Side-chain replacements in a minibinder directed at an Imm7 family immunity protein

The target was an Imm7 family immunity protein from Micromonosporaceae, or possibly one domain of it.

Target sequence: MYELHGWITLLDNTYESNFDTLDPMIQQLNSLINKAHWTTMSVELRPLNGTYHLSVDINANRKRDEARLADEILQFVADHLSGSYGILHDRDDERSDPPGPNAFRVRVIRRGQIVQESDNFLSPCRPLIED

Starting binder sequence: GEDDLARSRELLRNNPEYRRLNREIRALIYKLVDKSPQSIFAFHQLFMRDEDLEQWLQGKDPEALKQKLEALLS

A model of the two together, with the target as the first chain:
């Protein structure tokens, strides 16, 4: 079993949005998002307050290409949208590296960096995103 | 959706007071973002369910949002 739950507020910088910078990067991000063709993966890009909010959800039998695309999206955001911030949780029943097969790995994206947190808050409260 | 995005961007482009308030709120958010992963998570839950945040996103009253962000920082 593999599951991933993540959200990112997408911002080009930490001070004030520059739409001439933001919008081309969102267009490229959309090209990545459009690769998500599996029924096991949901990627939603919502416009909010002059910028965008991204949610990513994976529910699969095994860690496969969905997780690779999620990593590619996360790296693109870190590289090109350095004002962005968010959290991704994933759990892999077959994981041998920390935090192991029974815990969620927590990754924080902020200020153009992705950091795996060693503090083990193991219970992802589902973000209270209601449709 | 797209109408809300266009409205938000018009306010950011053409309303100096809205731009100033938006920068102040962004600065408070980044104080939370820098504090801890728990602070980021708490802010996200507020962001998704709180009526004051929804009002700010619609260009309404940011003062209540600022007070809530400051409380999360304390």
């Amino acid at each position: 079993m593999y599951e991933l739950h993540g959200w990112i507020t997408l911002l080009d910088n930490t001070y004030e949005s520059n739409f001439d910078t933001l919008d081309p990067m969102i267009q490229q991000l959309n090209s990545l998002i459009n690769k998500a063709h599996w029924t096991t993966m949901s990627v939603e890009l919502r416009p909010l307050n002059g910028t965008y909010h991204l949610s990513v959800d994976i529910n699969a039998n095994r860690k496969r290409d969905e997780a690779r695309l999620a990593d590619e999206i996360l790296q693109f955001v870190a590289d090109h949208l350095s004002g962005s911030y968010g959290i991704l949780h994933d759990r892999d029943d077959e994981r041998s590296d920390p935090p192991g097969p029974n815990a969620f790995r927590v990754r924080v994206i902020r200020r153009g960096q992705i950091v795996q947190e060693s503090d083990n808050f193991l219970s992802p409260c589902r973000p209270l995103i209601e449709d | 959706g797209e109408d809300d995005l266009a409205r938000s961007r018009e306010l950011l482009r053409n309303n100096p007071e809205y731009r100033r308030l938006n920068r102040e709120i962004r600065a408070l958010i980044y104080k939370l973002v820098d504090k801890s992963p728990q602070s980021i998570f708490a802010f996200h839950q507020l962001f998704m369910r709180d009526e004051d945040l929804e009002q700010w996103l619609q260009g309404k009253d940011p003062e209540a949002l600022k007070q809530k962000l400051e409380a999360l920082l304390s």

Every structure here was computed, and every statement about binding is a prediction from a modeled interface rather than a measurement.

The first candidate, L12V/R26K, was predicted to be unfavorable for binding. Binder L12 had rested against target F19, which the shorter valine no longer held. Binder R26 had lain along target L11 and T14 to E16, hydrogen bonding to S17 and the N13 backbone. Lysine kept backbone hydrogen bonds but covered less of this loop, so either loss may have mattered. The starting design remained the current lead, the design on which each candidate was built and against which it was judged.

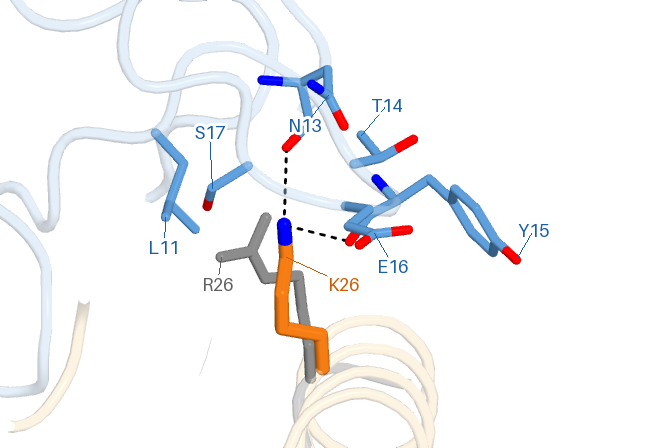
R26K beside target L11 and N13 to S17, with the old side chain gray, the new one orange and target residues blue. Only one of the repeated predictions is pictured each time, with dashes for its possible hydrogen bonds; some don't hold up in repeat predictions, and the text doesn't count them.

If R19L/R23D/R26L/I29Y was made, predicted binding was far poorer, and no reliable pose emerged. Binder R23 had formed a salt bridge with target E16, so aspartate would bring like charges together, while leucine could not supply the side-chain hydrogen bonds of R26. These were plausible causes, inseparable from the other replacements, and the candidate was dropped.

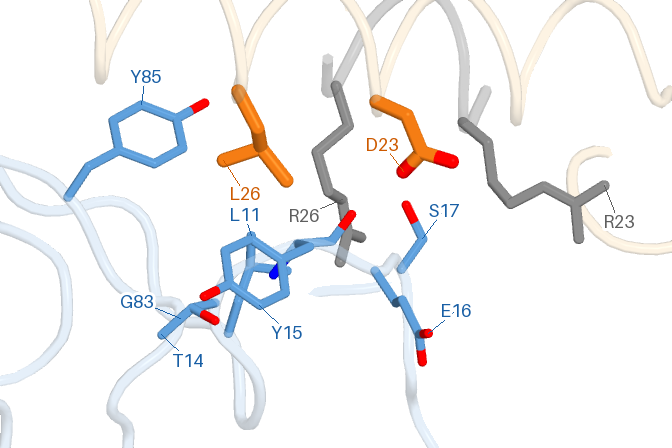
R26L and R23D with target L11, T14 to S17 and Y85.

With Q45E/L53W introduced, the predicted affinity rose. Binder position 45 made no lasting contact before or after. The larger tryptophan in helix 4 just reached target N49, which leucine had not, while binder Y30 lost touch with target L11. These small differences did not readily explain the gain. The candidate became the current lead.

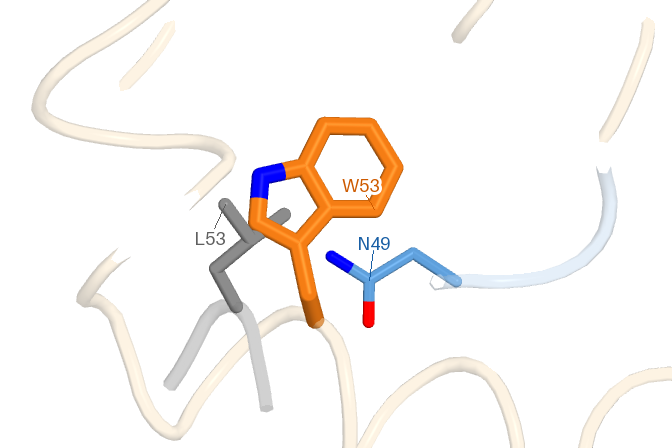
L53W near target N49.

R19N/R26A/S36Q/H44T was predicted to be strongly unfavorable and was discarded. Alanine gave up the hold of binder R26 on the target loop and touched Y85 instead. Threonine lost the contact of binder H44 with target W7, only grazing I87 and H89. The pose shifted, perhaps because helices 2 and 3 had each lost a support.

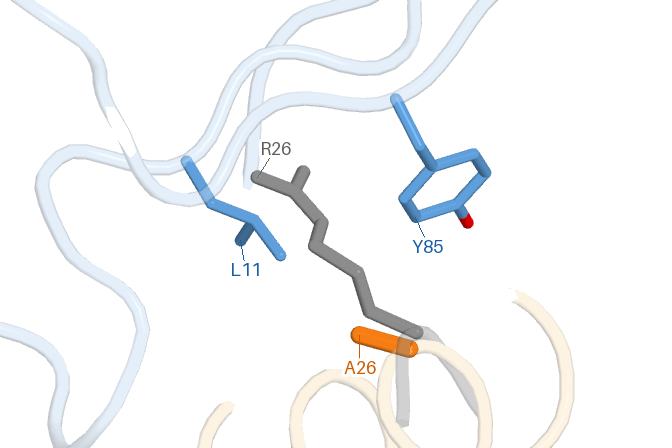
R26A with target L11 and Y85, the old binder laid onto the new pose.

If D34E/P37D/H44V/F47R was made, binding was expected to be much poorer, and no dependable complex was modeled. Binder P37 had lain against target V108 and E117, and binder F47 against target L48 and N49. Charged groups at these largely nonpolar contacts probably fitted badly, especially aspartate beside E117, though the contacts with target R111 and W7 were also at stake. The lead stood.

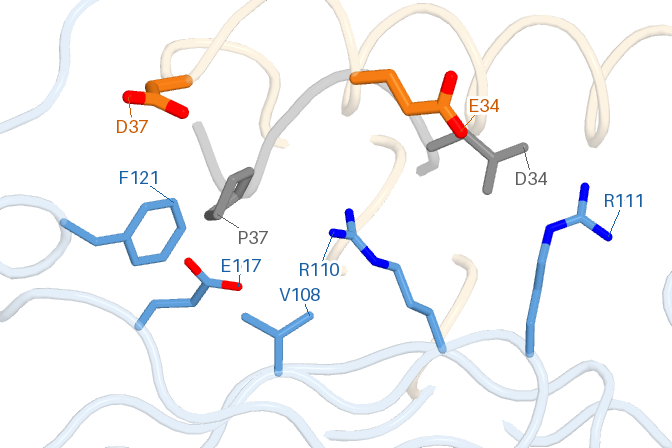
P37D and D34E near target V108, R110, R111 and E117, the variant laid onto the earlier design's pose.

With L5S/D34Y introduced, the computed affinity fell. Binder L5 had covered target P47 and G50 to Y52, of which serine retained only P47. Tyrosine at binder position 34 touched target T14, R110 and R111 but gave up the salt bridge to R111. Its added surface apparently did not repay the combined loss of nonpolar cover and charge pairing, and neither replacement was kept.

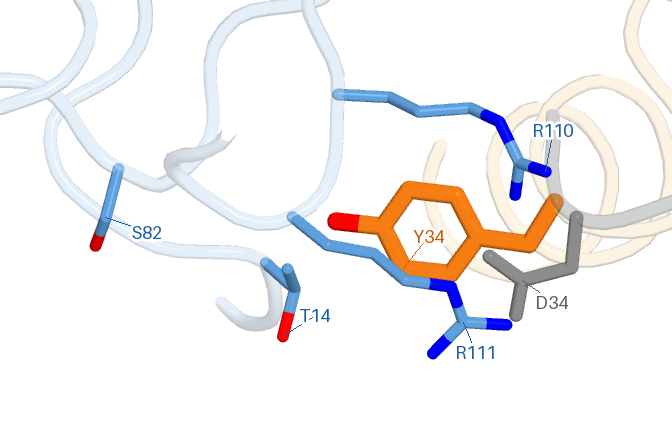
D34Y among target T14, S82, R110 and R111.

R9L/R26P was strongly unfavorable in the prediction and yielded no trustworthy pose. Binder R9 had both leaned on target F19 and paired with target D23, and leucine could at best do the former. Proline, lacking a backbone amide hydrogen, may also have strained helix 2 while removing the contacts of binder R26. The candidate was set aside.

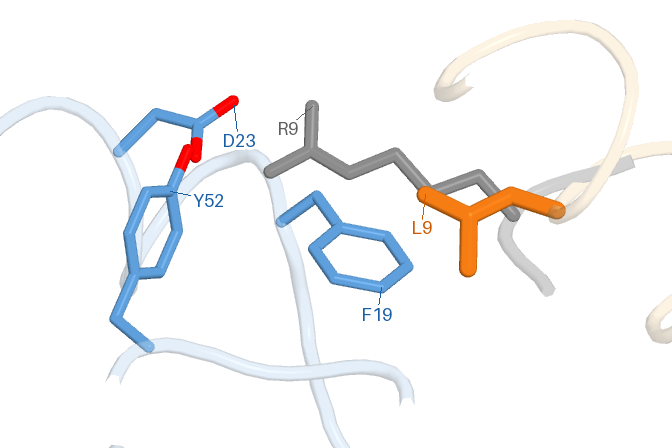
R9L near target F19, D23 and Y52, the variant laid onto the earlier design's pose.

If R26Q/Y30L/V33E/P37N was made, predicted binding was far poorer, again without a reliable pose. The original residues had formed a strip running from the target loop around T14, past G83 and Y85, to V108. Glutamate in place of binder V33 would put a charge against the ring of target Y85, one possible cause among several. The lead was unchanged.

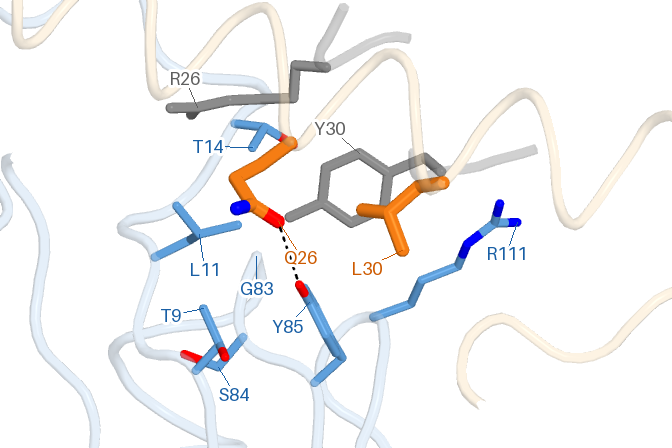
R26Q and Y30L with target L11, T14, G83, Y85 and R111.

With E2S/S8L/L12F/M48L introduced, the predicted affinity fell. In binder helix 1, L8 now met target F19 and G50, and F12 spread from target F19 onto E16 and S17, while serine weakened the contact of position 2 with target P47. Position 48 remained marginal. The contacts did not clearly account for the decline, and the candidate was dropped despite its broader coverage.

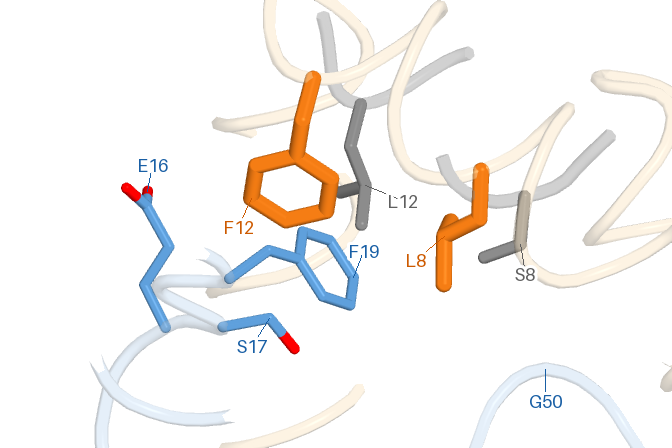
L12F and S8L beside target E16, S17, F19 and G50.

R26Y/H44M had essentially no predicted effect on binding. Tyrosine kept only target L11 from the many partners of binder R26. Methionine retained target W7 and extended to I8 and Y85, and binder W53 gained a hydrogen bond to the target N49 backbone. Gains may have offset losses, but evidently the arginine was not indispensable in every setting. The current lead was retained.

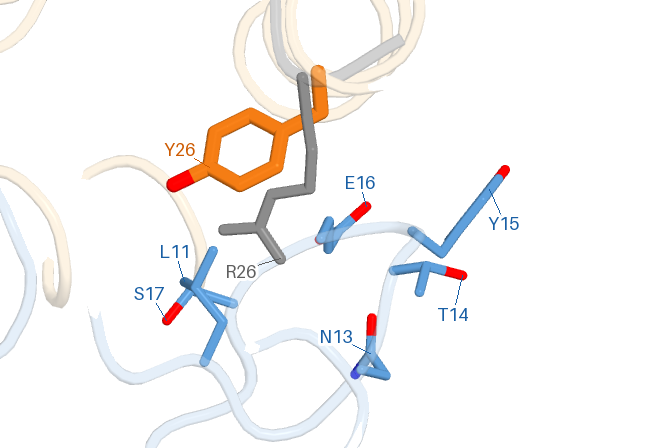
R26Y with target L11 and N13 to S17.

If S36W/Q38K was made, binding was expected to be poorer. Binder S36, in the loop before helix 3, had brushed target R110, whereas tryptophan found no lasting partner. Lysine, like glutamine, only grazed target F121. Binder V33 lost a backbone hydrogen bond to target R110, which might reflect a disturbed loop, but the contacts offered no firm explanation. The pair was rejected.

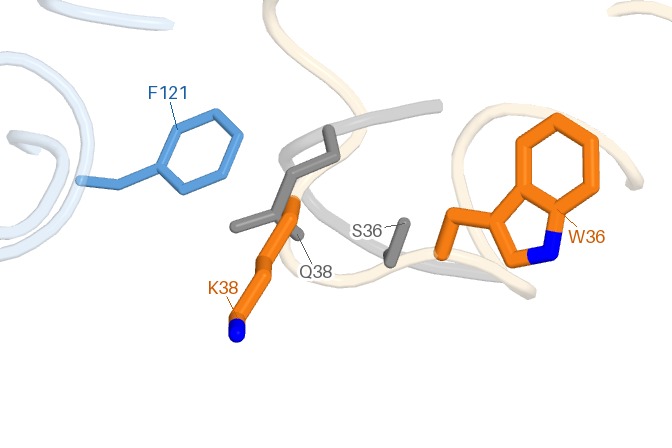
Q38K and S36W with target F121, the old binder laid onto the new pose.

With D4M/Y30M/F43L/L57Y introduced, the predicted affinity rose sharply. Binder M4 reached target N49, which aspartate had not, and binder Y57 turned a faint touch into contact with N49 and G50 and a hydrogen bond to the N49 backbone. Binder M30 kept target T14 and G83, gave up Y85 and the hydrogen bond to G83, and gained R111. Binder L43 still met target Y85. The pose shifted, bringing binder L5 and S8 against target F19 and binder L12 against target S17. Better enclosure of the N49 turn and closer seating of helix 1 may explain the gain, though no single replacement could be credited. This candidate became the current lead.

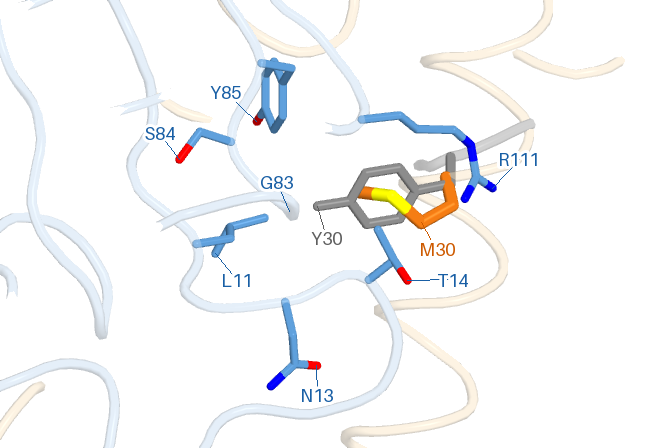
Y30M among target L11, T14, G83, Y85 and R111.

N22F/A42K/H44K/E45Q was predicted to be unfavorable. In the new lead, binder N22 hydrogen bonded to target S17 and binder H44 to target H53. Phenylalanine made no lasting contact, and lysine kept only target W7. Since positions 42 and 45 stayed clear of the target, the lost hydrogen bonds were the likelier cause. None of these replacements was carried forward.

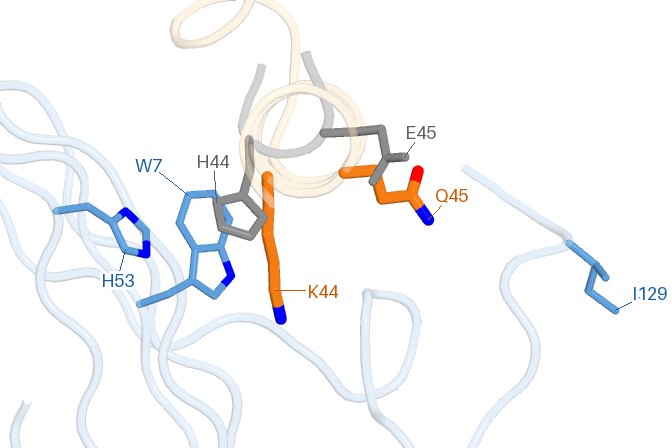
H44K and E45Q with target W7, H53 and I129.

If E2L/L5N/F41H/H44R was made, modeled binding was poorer. Asparagine at binder position 5 hydrogen bonded to the target backbone at G50 and T51 but abandoned F19, P47 and Y52. Binder F41 had fitted against target I87, H89 and L122, whereas histidine merely skimmed W7 and I87. Position 2 also lost target P47, and position 44 its bond to target H53. The new polar bonds seemingly could not cover these losses, and the lead stood.

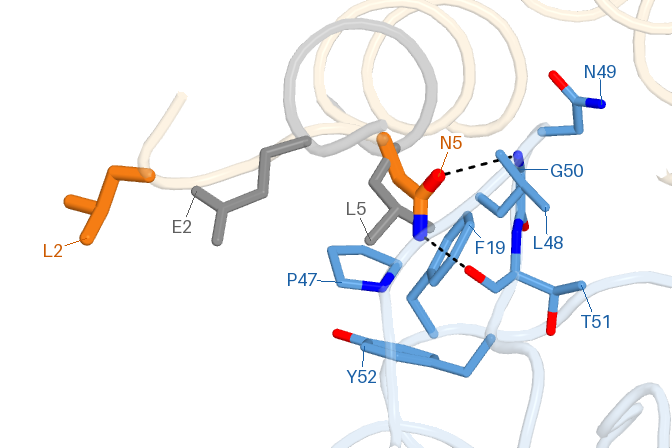
L5N and E2L with target F19 and P47 to Y52.

With R23Y/M30F/A42V/M48S introduced, the computed affinity fell. Tyrosine at binder position 23 still touched target Y15 but lost the hydrogen bond to it and the salt bridge to E16. Binder F30 gained target L11 and Y85 at the expense of R111, and serine withdrew most of the contact of binder M48 with target L48 and H53. The lost charge pair and lost bulk could both have contributed. The candidate was discarded.

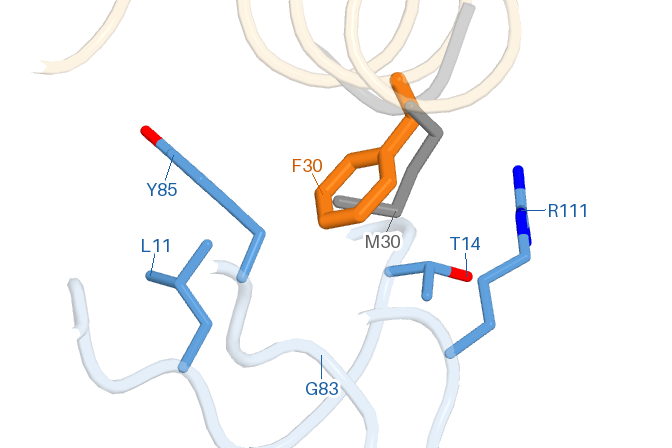
M30F among target L11, T14, G83, Y85 and R111.

R26P/F47Y was predicted to be strongly unfavorable and was not kept. Binder Y47 preserved the contacts of phenylalanine with target T9, L48, N49, T51 and H53 and added a hydrogen bond to the L48 backbone. Binder P26 touched only target Y15 and E16, with none of the arginine's hydrogen bonds. Proline within helix 2 was therefore the stronger suspect, as the earlier R26P candidate had also suggested.

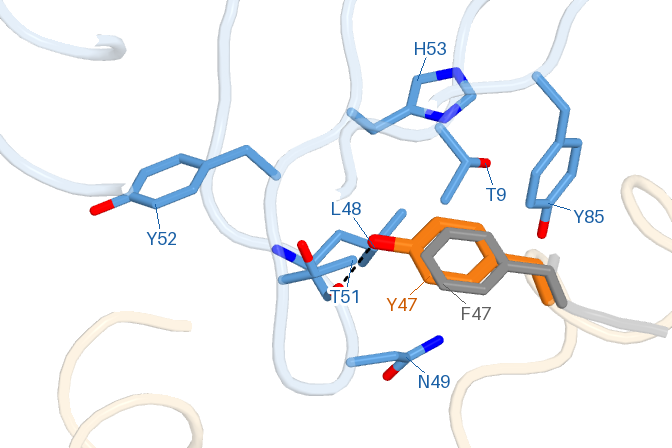
F47Y among target T9, L48, N49, T51 and H53.

If R9E/L12R/D34H/L43V was made, predicted binding was far poorer. Glutamate at binder position 9 turned the salt bridge with target D23 into a close approach of like charges. Histidine lost the salt bridges of binder D34 to target R110 and R111. Binder R12 and V43 still met target F19 and Y85, respectively, so spoiled charge pairing was the most evident explanation. The lead was unchanged.

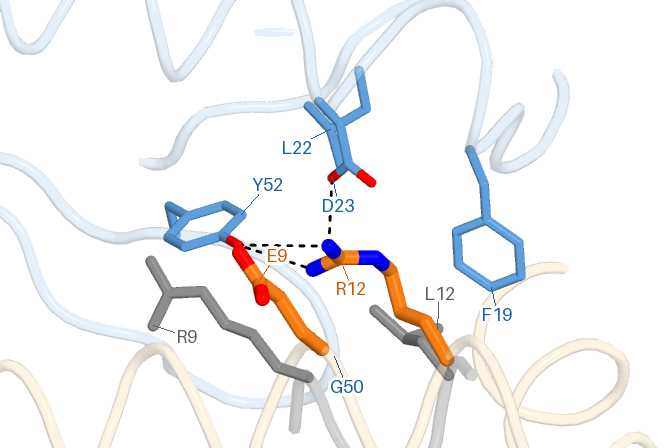
L12R and R9E with target F19, D23 and Y52, the old binder laid onto the new pose.

With M4K/R23Y/I40V/L46H introduced, the predicted affinity fell steeply. Binder K4 left target N49, and Y23 again forfeited the salt bridge to target E16. Valine at binder position 40 kept target W7 but exchanged G86 and I87 for V108, while position 46 stayed out of contact. The pose shifted and binder L5 and S8 left target F19, possibly undoing part of the earlier gain. The candidate was dropped.

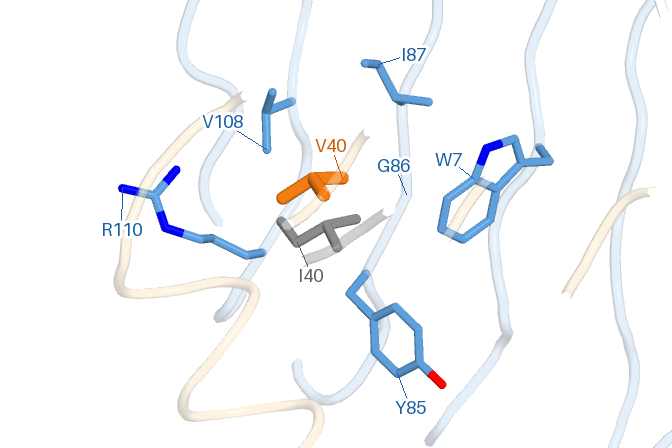
I40V with target W7, G86, I87 and V108.

D34E/L46H was strongly unfavorable in the prediction and was also dropped. The longer glutamate kept the salt bridge to target R111 but not to R110, and binder L12 and N22 lost target S17. These changes seemed modest for so large a decline. Position 46 had no lasting target contact, yet both candidates carrying L46H fared very poorly, so histidine may have disturbed the binder's own fold. Neither replacement was tested alone.

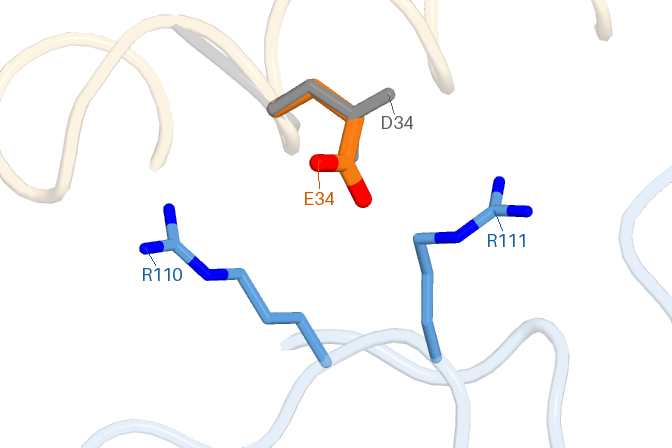
D34E beside target R110 and R111.

The best design overall carried D4M/Y30M/F43L/Q45E/L53W/L57Y. Its modeled interface was confident, and it was predicted to bind far better than the starting design.

Final binder sequence: GEDMLARSRELLRNNPEYRRLNREIRALIMKLVDKSPQSIFALHELFMRDEDWEQWYQGKDPEALKQKLEALLS

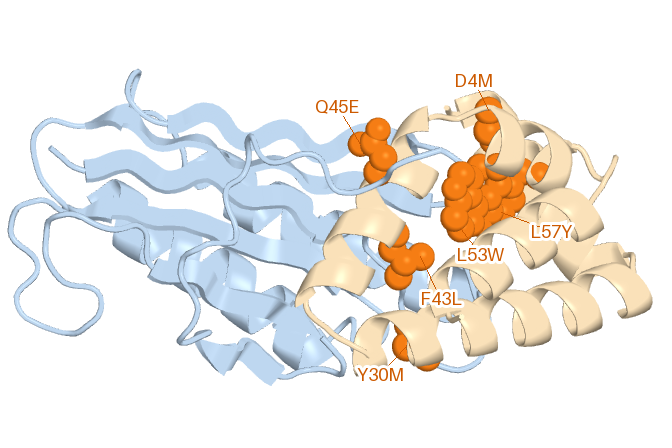
The whole final complex, with the target pale blue, the binder pale orange and the side chains that differ from the start shown as orange spheres.

The predictions favored a binder that covered the target's exposed nonpolar surface with well-fitted hydrophobic side chains. Binder L5 and L12 covered the region around target F19, while I29, V33 and L43 surrounded target Y85. Binder P37, I40 and F41 lay along the surface formed by target W7, I87, V108 and L122, and binder F47 sat by target L48 and H53. The most favored design also enclosed target N49 with methionine at position 4 and aromatic residues at 53 and 57, and placed a flexible methionine at 30, although these arrived in groups.

Around those contacts, the predictions favored matched charges, with binder R9 facing target D23, binder R23 facing target E16, and the short binder D34 facing target R110 and R111. They also favored hydrogen bonds from binder N22 and R26 to the target loop ending at S17, and from binder H44 to target H53, although tyrosine at 26 with methionine at 44 was tolerated in an earlier lead. They disfavored candidates with acidic residues at 9 or 23, small or polar residues at 5, charges at 33, 37 or 47, proline at 26 or histidine at 46, and extra bulk or extra hydrogen bonds did not by themselves ensure better predicted binding.